# Minibinder swaps against a ribosome-associated protein

The target is a ribosome-associated protein from Mycoplasmatota.

Target sequence: MKIVRIDTEFITLGQFLKFTGLIDSGAMAKVFLQDHFVLINGEKEQRRGKKLYPGTQLSINNEVFRVESQ

Starting binder: MSLADRLLQAVINDDSLSASEFFSELERVMREYFSEPLYRSLSLALQDYKSDYESVPESEKEEIIEDLKMFLRDFIAEQQ

Structure prediction before any mutation:
């Protein structure tokens, strides 16, 4: 499981994908979310604007991440 | 619904705004009516959408605007 630490109240899923290097630009987020299995708390998510708060867990292609506060 | 939320919704629903006006009005409402820690999260998200808007071909710009509107509508709904 990989930990992503944020110093804001939330970040968006699009920001997360850019931060982790899974996409190069936010414009690619929609295509990425359509083509990959992204689950947040067990449910598929396809909105780049989905807010990720500290404590959120997500899986992307069988890799598990958790968002935490700094 | 808070005053801040109502003002965001009014900007989202104002079809008369140019893209430039839309971004600047959103930033103004966020700066004037939302406090920390929410303001920083909203401002950084807005800057991210604006950066994408500026970097994509014209044919993709409307989709960025619609994605931003969806983000804000979801944010407003989650405040309740």
């Amino acid at each position: 499981m990989k930990i992503v630490r944020i110093d804001t109240e939330f970040i968006t899923l699009g920001q997360f994908l850019k931060f982790t290097g899974l996409i190069d630009s936010g414009a690619m987020a929609k295509v990425f979310l359509q083509d990959h299995f992204v689950l947040i708390n067990g449910e598929k998510e396809q909105r780049r604007g989905k807010k990720l708060y500290p404590g959120t867990q997500l899986s992307i292609n069988n890799e598990v991440f958790r968002v935490e506060s700094q | 619904m808070s005053l801040a939320d109502r003002l965001l919704q009014a900007v989202i629903n104002d079809d008369s705004l140019s893209a430039s006006e839309f971004f600047s009005e959103l930033e103004r409402v966020m700066r004037e009516y939302f406090s920390e820690p929410l303001y920083r999260s909203l401002s950084l998200a807005l800057q991210d959408y604006k950066s994408d808007y500026e970097s994509v071909p014209e044919s993709e710009k409307e989709e960025i605007i619609e994605d931003l509107k969806m983000f804000l509508r979801d944010f407003i709904a989650e405040q309740q």

All structures and changes in binding here are computed, not measured.

## Step 1: R40K+D74E

What R40K+D74E does to predicted binding, relative to the starting design, is essentially nothing. On binder helix 3, Lys40 keeps the arginine's salt bridge to target Asp7 and its contact with Thr8. On helix 4, Glu74 still pairs with target Arg47 and now also rests against it. Both swaps conserve charge, which probably explains why so little changes. The starting design remains the parent sequence, the one on which the next swap is made.

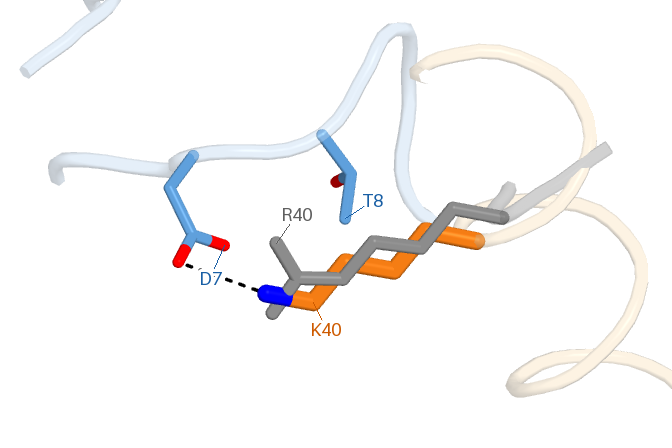
R40K beside target Asp7 and Thr8, with the old side chain in gray, the new one in orange and target residues in blue. Throughout, dashed lines are the polar contacts of just the one model drawn; some don't hold up in repeat predictions, and the text doesn't count them.

## Step 2: D52G

The expected effect of D52G on affinity is strongly detrimental. Binder Asp52, on helix 3, forms salt bridges with target Lys18 and Arg48 and sits against Gly26, hydrogen bonding to its backbone. Glycine keeps none of this. Elsewhere, binder Asp48 loses its bridge to target Arg48 and binder Phe75 leaves target Lys51, though binder Glu78 gains a hydrogen bond to target Tyr53. Removing a carboxylate from a basic patch is the likely cost, and glycine may also loosen the helix. The swap is dropped.

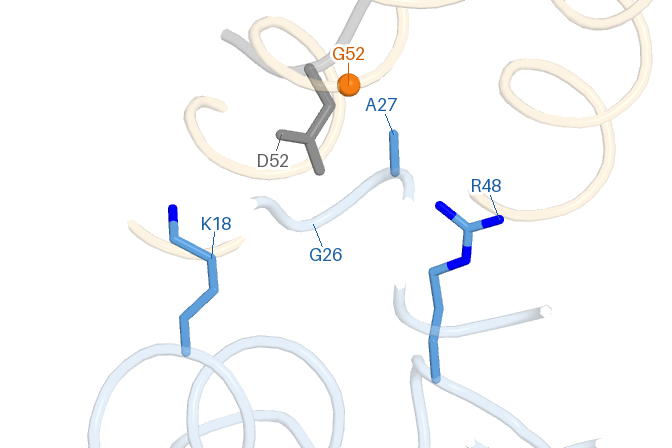
D52G with target Lys18, Gly26, Ala27 and Arg48.

## Step 3: L44K

Computationally, the binder carrying L44K binds less well than the parent sequence. Leu44, on binder helix 3, only grazes target Thr8 and Gln15, while Lys44 makes a backbone hydrogen bond to Gln15. The new charge finds no salt-bridge partner, so the penalty may come from holding it near an already basic surface. Leu44 stays.

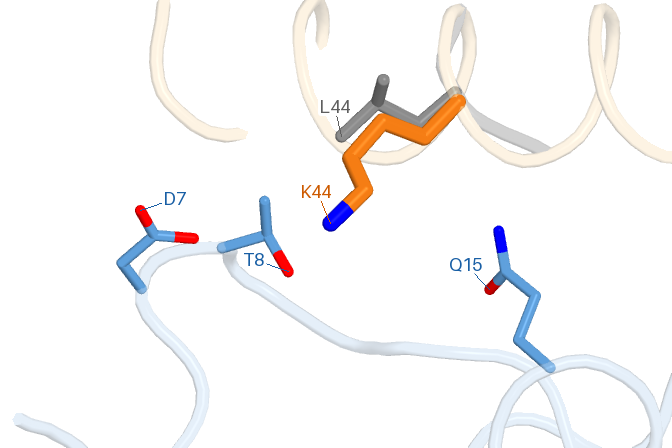
L44K with target Asp7, Thr8 and Gln15.

## Step 4: F75K

Per the model, F75K probably impairs recognition of the target. Phe75, on binder helix 4, lies against target Lys51, which the replacement lysine hardly reaches. An aromatic ring can cover the hydrocarbon stem of a lysine, whereas another positive charge plausibly repels it. Binder Glu78 picks up a hydrogen bond to target Tyr53, but this does not appear to compensate, and the parent sequence is unchanged.

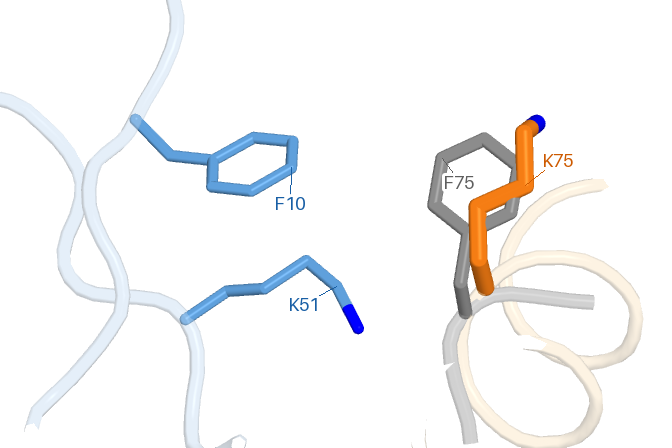
F75K with target Phe10 and Lys51.

## Step 5: D14N

What D14N does to modelled binding, relative to the parent sequence, is improve it. Position 14 sits in a binder loop, and neither aspartate nor asparagine makes lasting contact with the target. The swap removes a negative charge, but the contacts do not explain the gain. D14N joins the parent sequence.

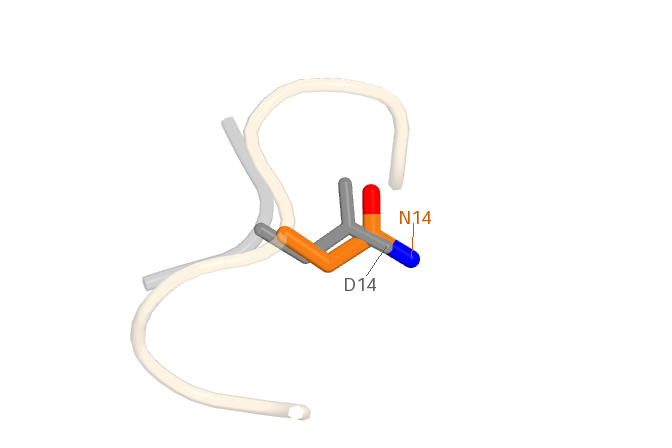
D14N, with no target residue near enough to be drawn.

## Step 6: D48V+D52R

Predicted effect on affinity, D48V+D52R: severely detrimental. In the parent sequence, binder Asp48 touches target Gln15 and pairs with Lys18 and Arg48. One turn along helix 3, binder Asp52 touches target Gly26 and also pairs with Arg48. The variant cannot be placed reliably on the target, so its contacts are unknown. Trading these acids for a hydrophobic and a positive side chain probably ruins the charge match, though the blame cannot be divided between them. Neither swap is kept.

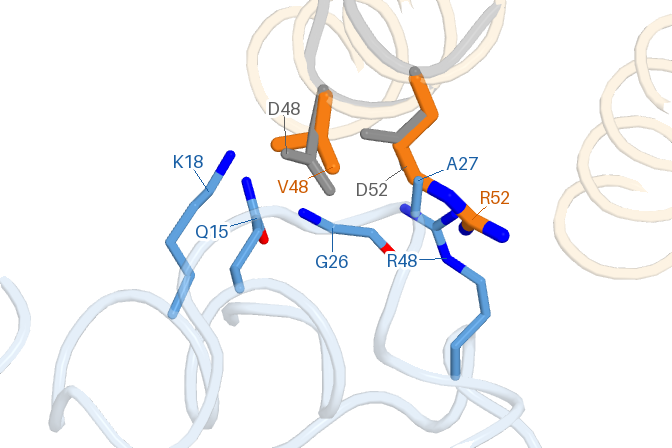
D48V+D52R laid onto the earlier design's pose, with target Gln15, Lys18, Gly26, Ala27 and Arg48.

## Step 7: R40V+S41R

In the calculation, the binder carrying R40V+S41R binds far less well than the parent sequence. On helix 3, binder Arg40 pairs with target Asp7 and touches Thr8, while binder Ser41 nestles against target Phe10 and hydrogen bonds to the backbone of Glu9 and Phe10. No trustworthy bound arrangement emerges for the variant. A serine so close to the target's main chain probably leaves no room for arginine, although this step does not separate that from the removal of Arg40. The pair is discarded.

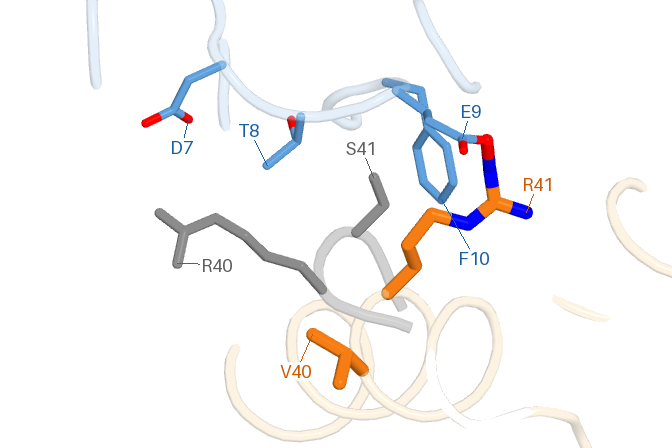
R40V+S41R with target Asp7, Thr8, Glu9 and Phe10.

## Step 8: D52Q

Per the model, D52Q probably impairs recognition severely. Binder Asp52 sits against target Gly26 and forms a salt bridge with Arg48, and with glutamine there the docking becomes uncertain. Glutamine is polar and suits a helix, but it is longer and uncharged. Taken with D52G, this suggests that the site needs a short, negative side chain and that polarity alone is not enough. Asp52 is retained.

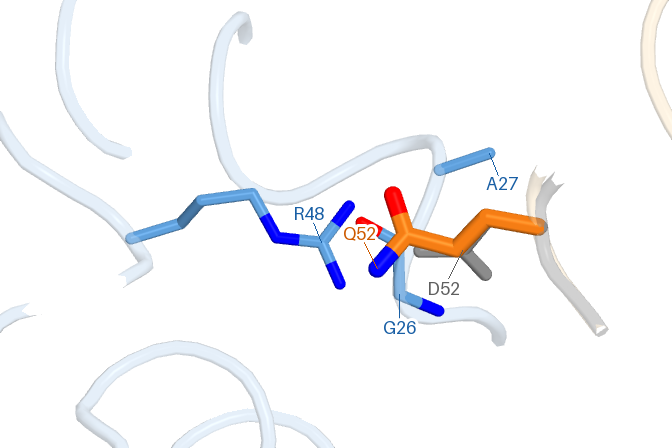
D52Q superimposed on the earlier design's pose, with target Gly26, Ala27 and Arg48.

## Step 9: S55L

S55L does essentially nothing to predicted binding relative to the parent sequence. At this position, at the end of binder helix 3, neither serine nor leucine holds a persistent contact with the target. The added hydrophobic surface seems to find nothing to cover, and the swap is not carried forward.

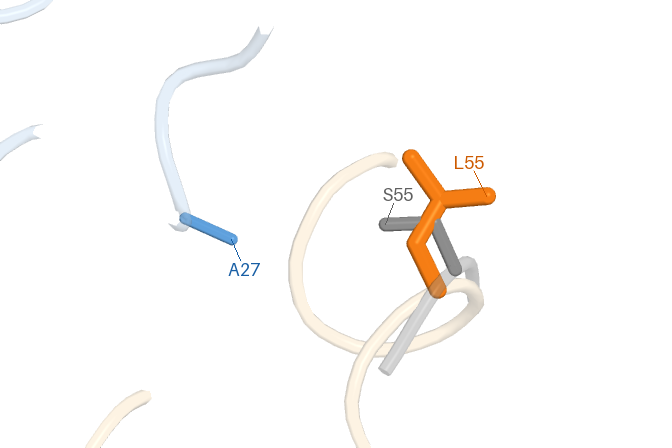
S55L with target Ala27.

## Step 10: S41L+D74T

The expected effect of S41L+D74T on affinity is highly detrimental. The swaps remove the binder Ser41 hydroxyl, beside the backbone of target Glu9 and Phe10, and the binder Asp74 charge that pairs with target Arg47. The modelled complex is too uncertain to show new contacts. Either swap could be responsible, but crowding at position 41 would agree with step 7. The parent sequence stands.

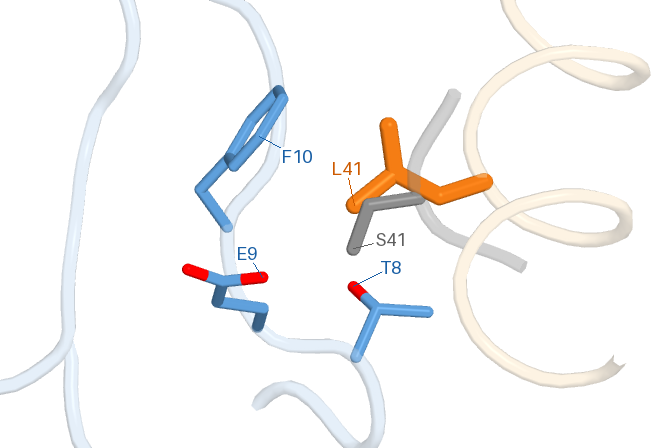
S41L with target Thr8, Glu9 and Phe10.

## Step 11: L38T+S41T

Computationally, the binder carrying L38T+S41T binds more favorably than the parent sequence. On binder helix 3, Leu38 only brushes target Glu9 and Phe10, whereas Thr38 hydrogen bonds to Glu9. Binder Thr41 keeps the serine's hydrogen bond to the target Glu9 backbone, gives up the one to Phe10, and fits against Thr8, Glu9 and Phe10. Threonine retains a hydroxyl and adds just a methyl group, which may fill the space without crowding it.

Elsewhere, binder Pro37, Val56 and Phe75 gain contact with target Glu9, Ala27 and Phe10, respectively. Salt bridges from binder Asp48 to target Arg48 and from binder Asp67 to target Lys30 are lost. Neither threonine can be credited alone, and both enter the parent sequence.

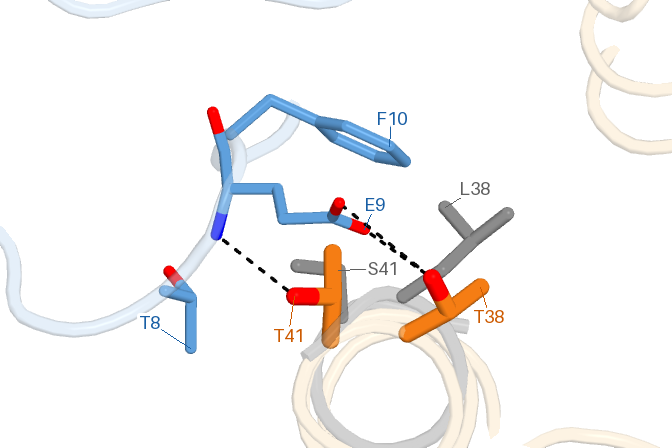
L38T+S41T with target Thr8, Glu9 and Phe10.

## Step 12: M70E

Per the model, M70E probably leaves recognition of the target intact. Methionine and glutamate alike only skim target Arg47 from binder helix 4, so the new acid forms no salt bridge despite the nearby positive charge. Binder Asp48 regains its bridge to target Arg48 with no clear overall benefit. Met70 stays.

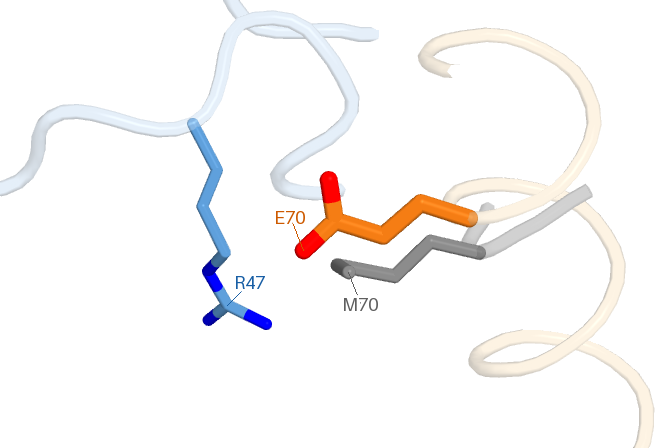
M70E with target Arg47.

## Step 13: Y49F

Relative to the parent sequence, Y49F improves predicted binding. Tyr49, on binder helix 3, makes only glancing contact with target Arg48 and Gly49, while Phe49 settles against Arg48. Losing the hydroxyl may let the ring approach without burying a polar group. Binder Ser55 also gains a hydrogen bond to the target Ala27 backbone and binder Met70 closes on target Arg47, while binder Asp52 loses a hydrogen bond to the target Gly26 backbone. Y49F is carried forward.

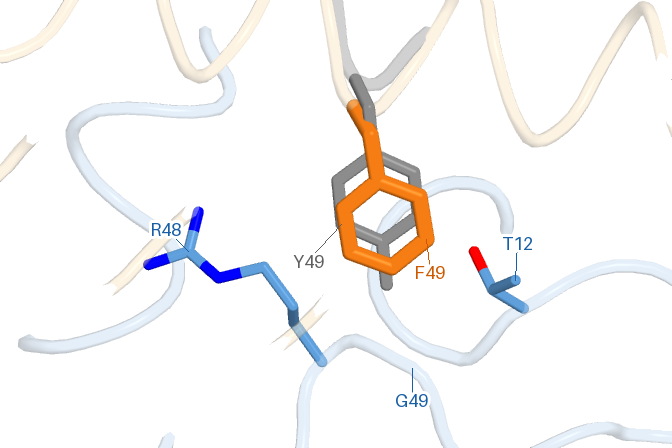
Y49F with target Thr12, Arg48 and Gly49.

## Step 14: R40I

Effect on affinity, R40I: none expected. Binder Arg40 forms a salt bridge with target Asp7, whereas Ile40 merely grazes Thr8, and binder Pro37 slips off target Glu9. The bridge therefore seems to add little, perhaps because water competes for both charges. That also makes S41R the likelier cause of the loss in step 7. The parent sequence keeps Arg40.

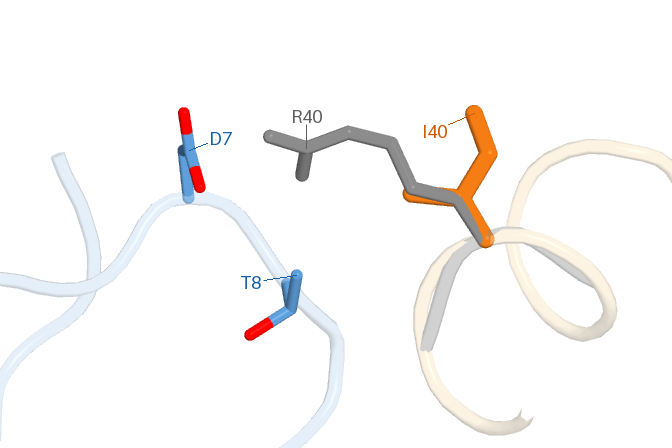
R40I with target Asp7 and Thr8.

## Step 15: T41M

As modelled, the binder carrying T41M binds much less favorably than the parent sequence. Binder Thr41 tucks against target Thr8, Glu9 and Phe10 and hydrogen bonds to the Glu9 backbone, while the methionine variant yields no dependable complex. Methionine is longer and lacks a hydroxyl, so this single swap supports the inference that position 41 needs a small hydrogen-bonding residue. Thr41 is retained.

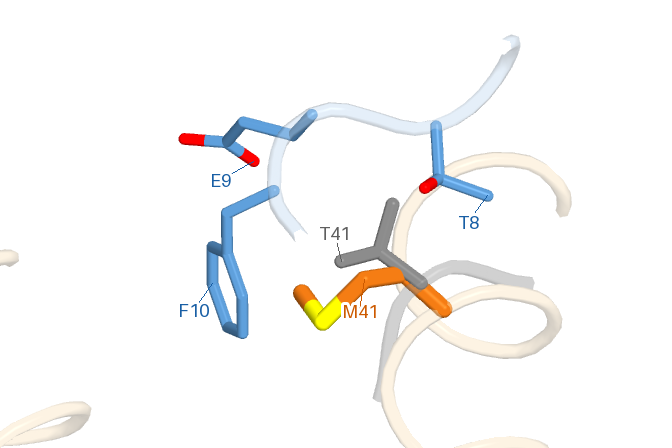
T41M with target Thr8, Glu9 and Phe10.

## Step 16: L44S+D48Q

Per the model, L44S+D48Q probably weakens recognition greatly. On binder helix 3, Ser44 keeps the backbone hydrogen bond that Leu44 now makes to target Gln15 and adds another bond to that residue. Binder Gln48 still touches Gln15 and gains a hydrogen bond to target Thr12, but the aspartate's salt bridge to Lys18 disappears. Binder Arg40 also parts from target Asp7. The new hydrogen bonds apparently cannot make up for the lost charge, the lost leucine bulk, or both. Neither swap is kept.

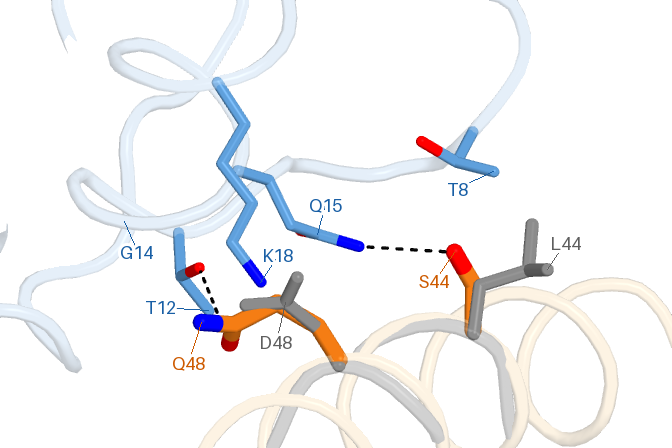
L44S+D48Q with target Thr8, Thr12, Gly14, Gln15 and Lys18.

## The resulting design

The best design overall carries D14N+L38T+S41T+Y49F. It is predicted to bind far better than the starting design, and its interface is modelled with confidence.

Final binder: MSLADRLLQAVINNDSLSASEFFSELERVMREYFSEPTYRTLSLALQDFKSDYESVPESEKEEIIEDLKMFLRDFIAEQQ

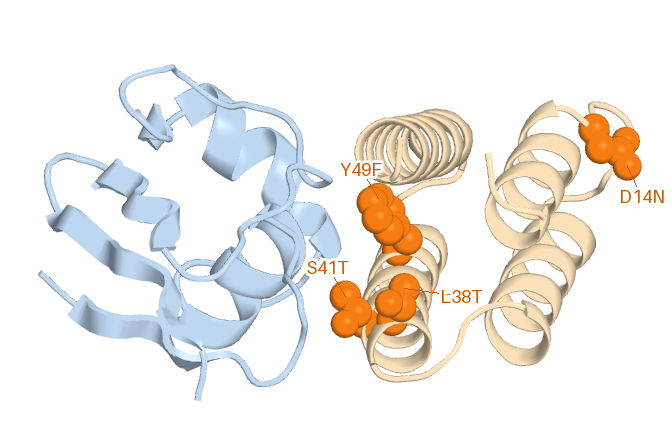
The whole final complex, with the target in pale blue, the binder in pale orange and side chains that differ from the start as orange spheres.

## What this target wants from a binder

The predictions favor an interface carried by binder helices 3 and 4. On helix 3, they favor aspartate at position 52, facing target Lys18 and Arg48. Aspartate at binder position 48 also looks worth keeping, though it is only ever changed alongside another residue. Binder position 41 suits a small hydroxyl-bearing side chain against the target loop from Thr8 to Phe10, with threonines at both 38 and 41 the best combination tried. At binder position 49, phenylalanine is preferred to tyrosine against target Arg48.

On helix 4, the predictions favor phenylalanine over lysine at position 75. Binder Phe71 covers target Phe10, Thr12, Gly49 and Lys51, while binder Glu63, Asp67, Asp74 and Glu78 pair with target Lys30, Arg48, Arg47 and Lys51, respectively. No step isolates the contribution of those contacts. Away from the interface, binder Asn14 is favored for reasons that remain unclear.

Binder positions 40, 55 and 70 tolerate the swaps tried without gaining from them. The predictions argue against removing the charge at 52, placing a long side chain at 41, or introducing lysine at 44 or 75.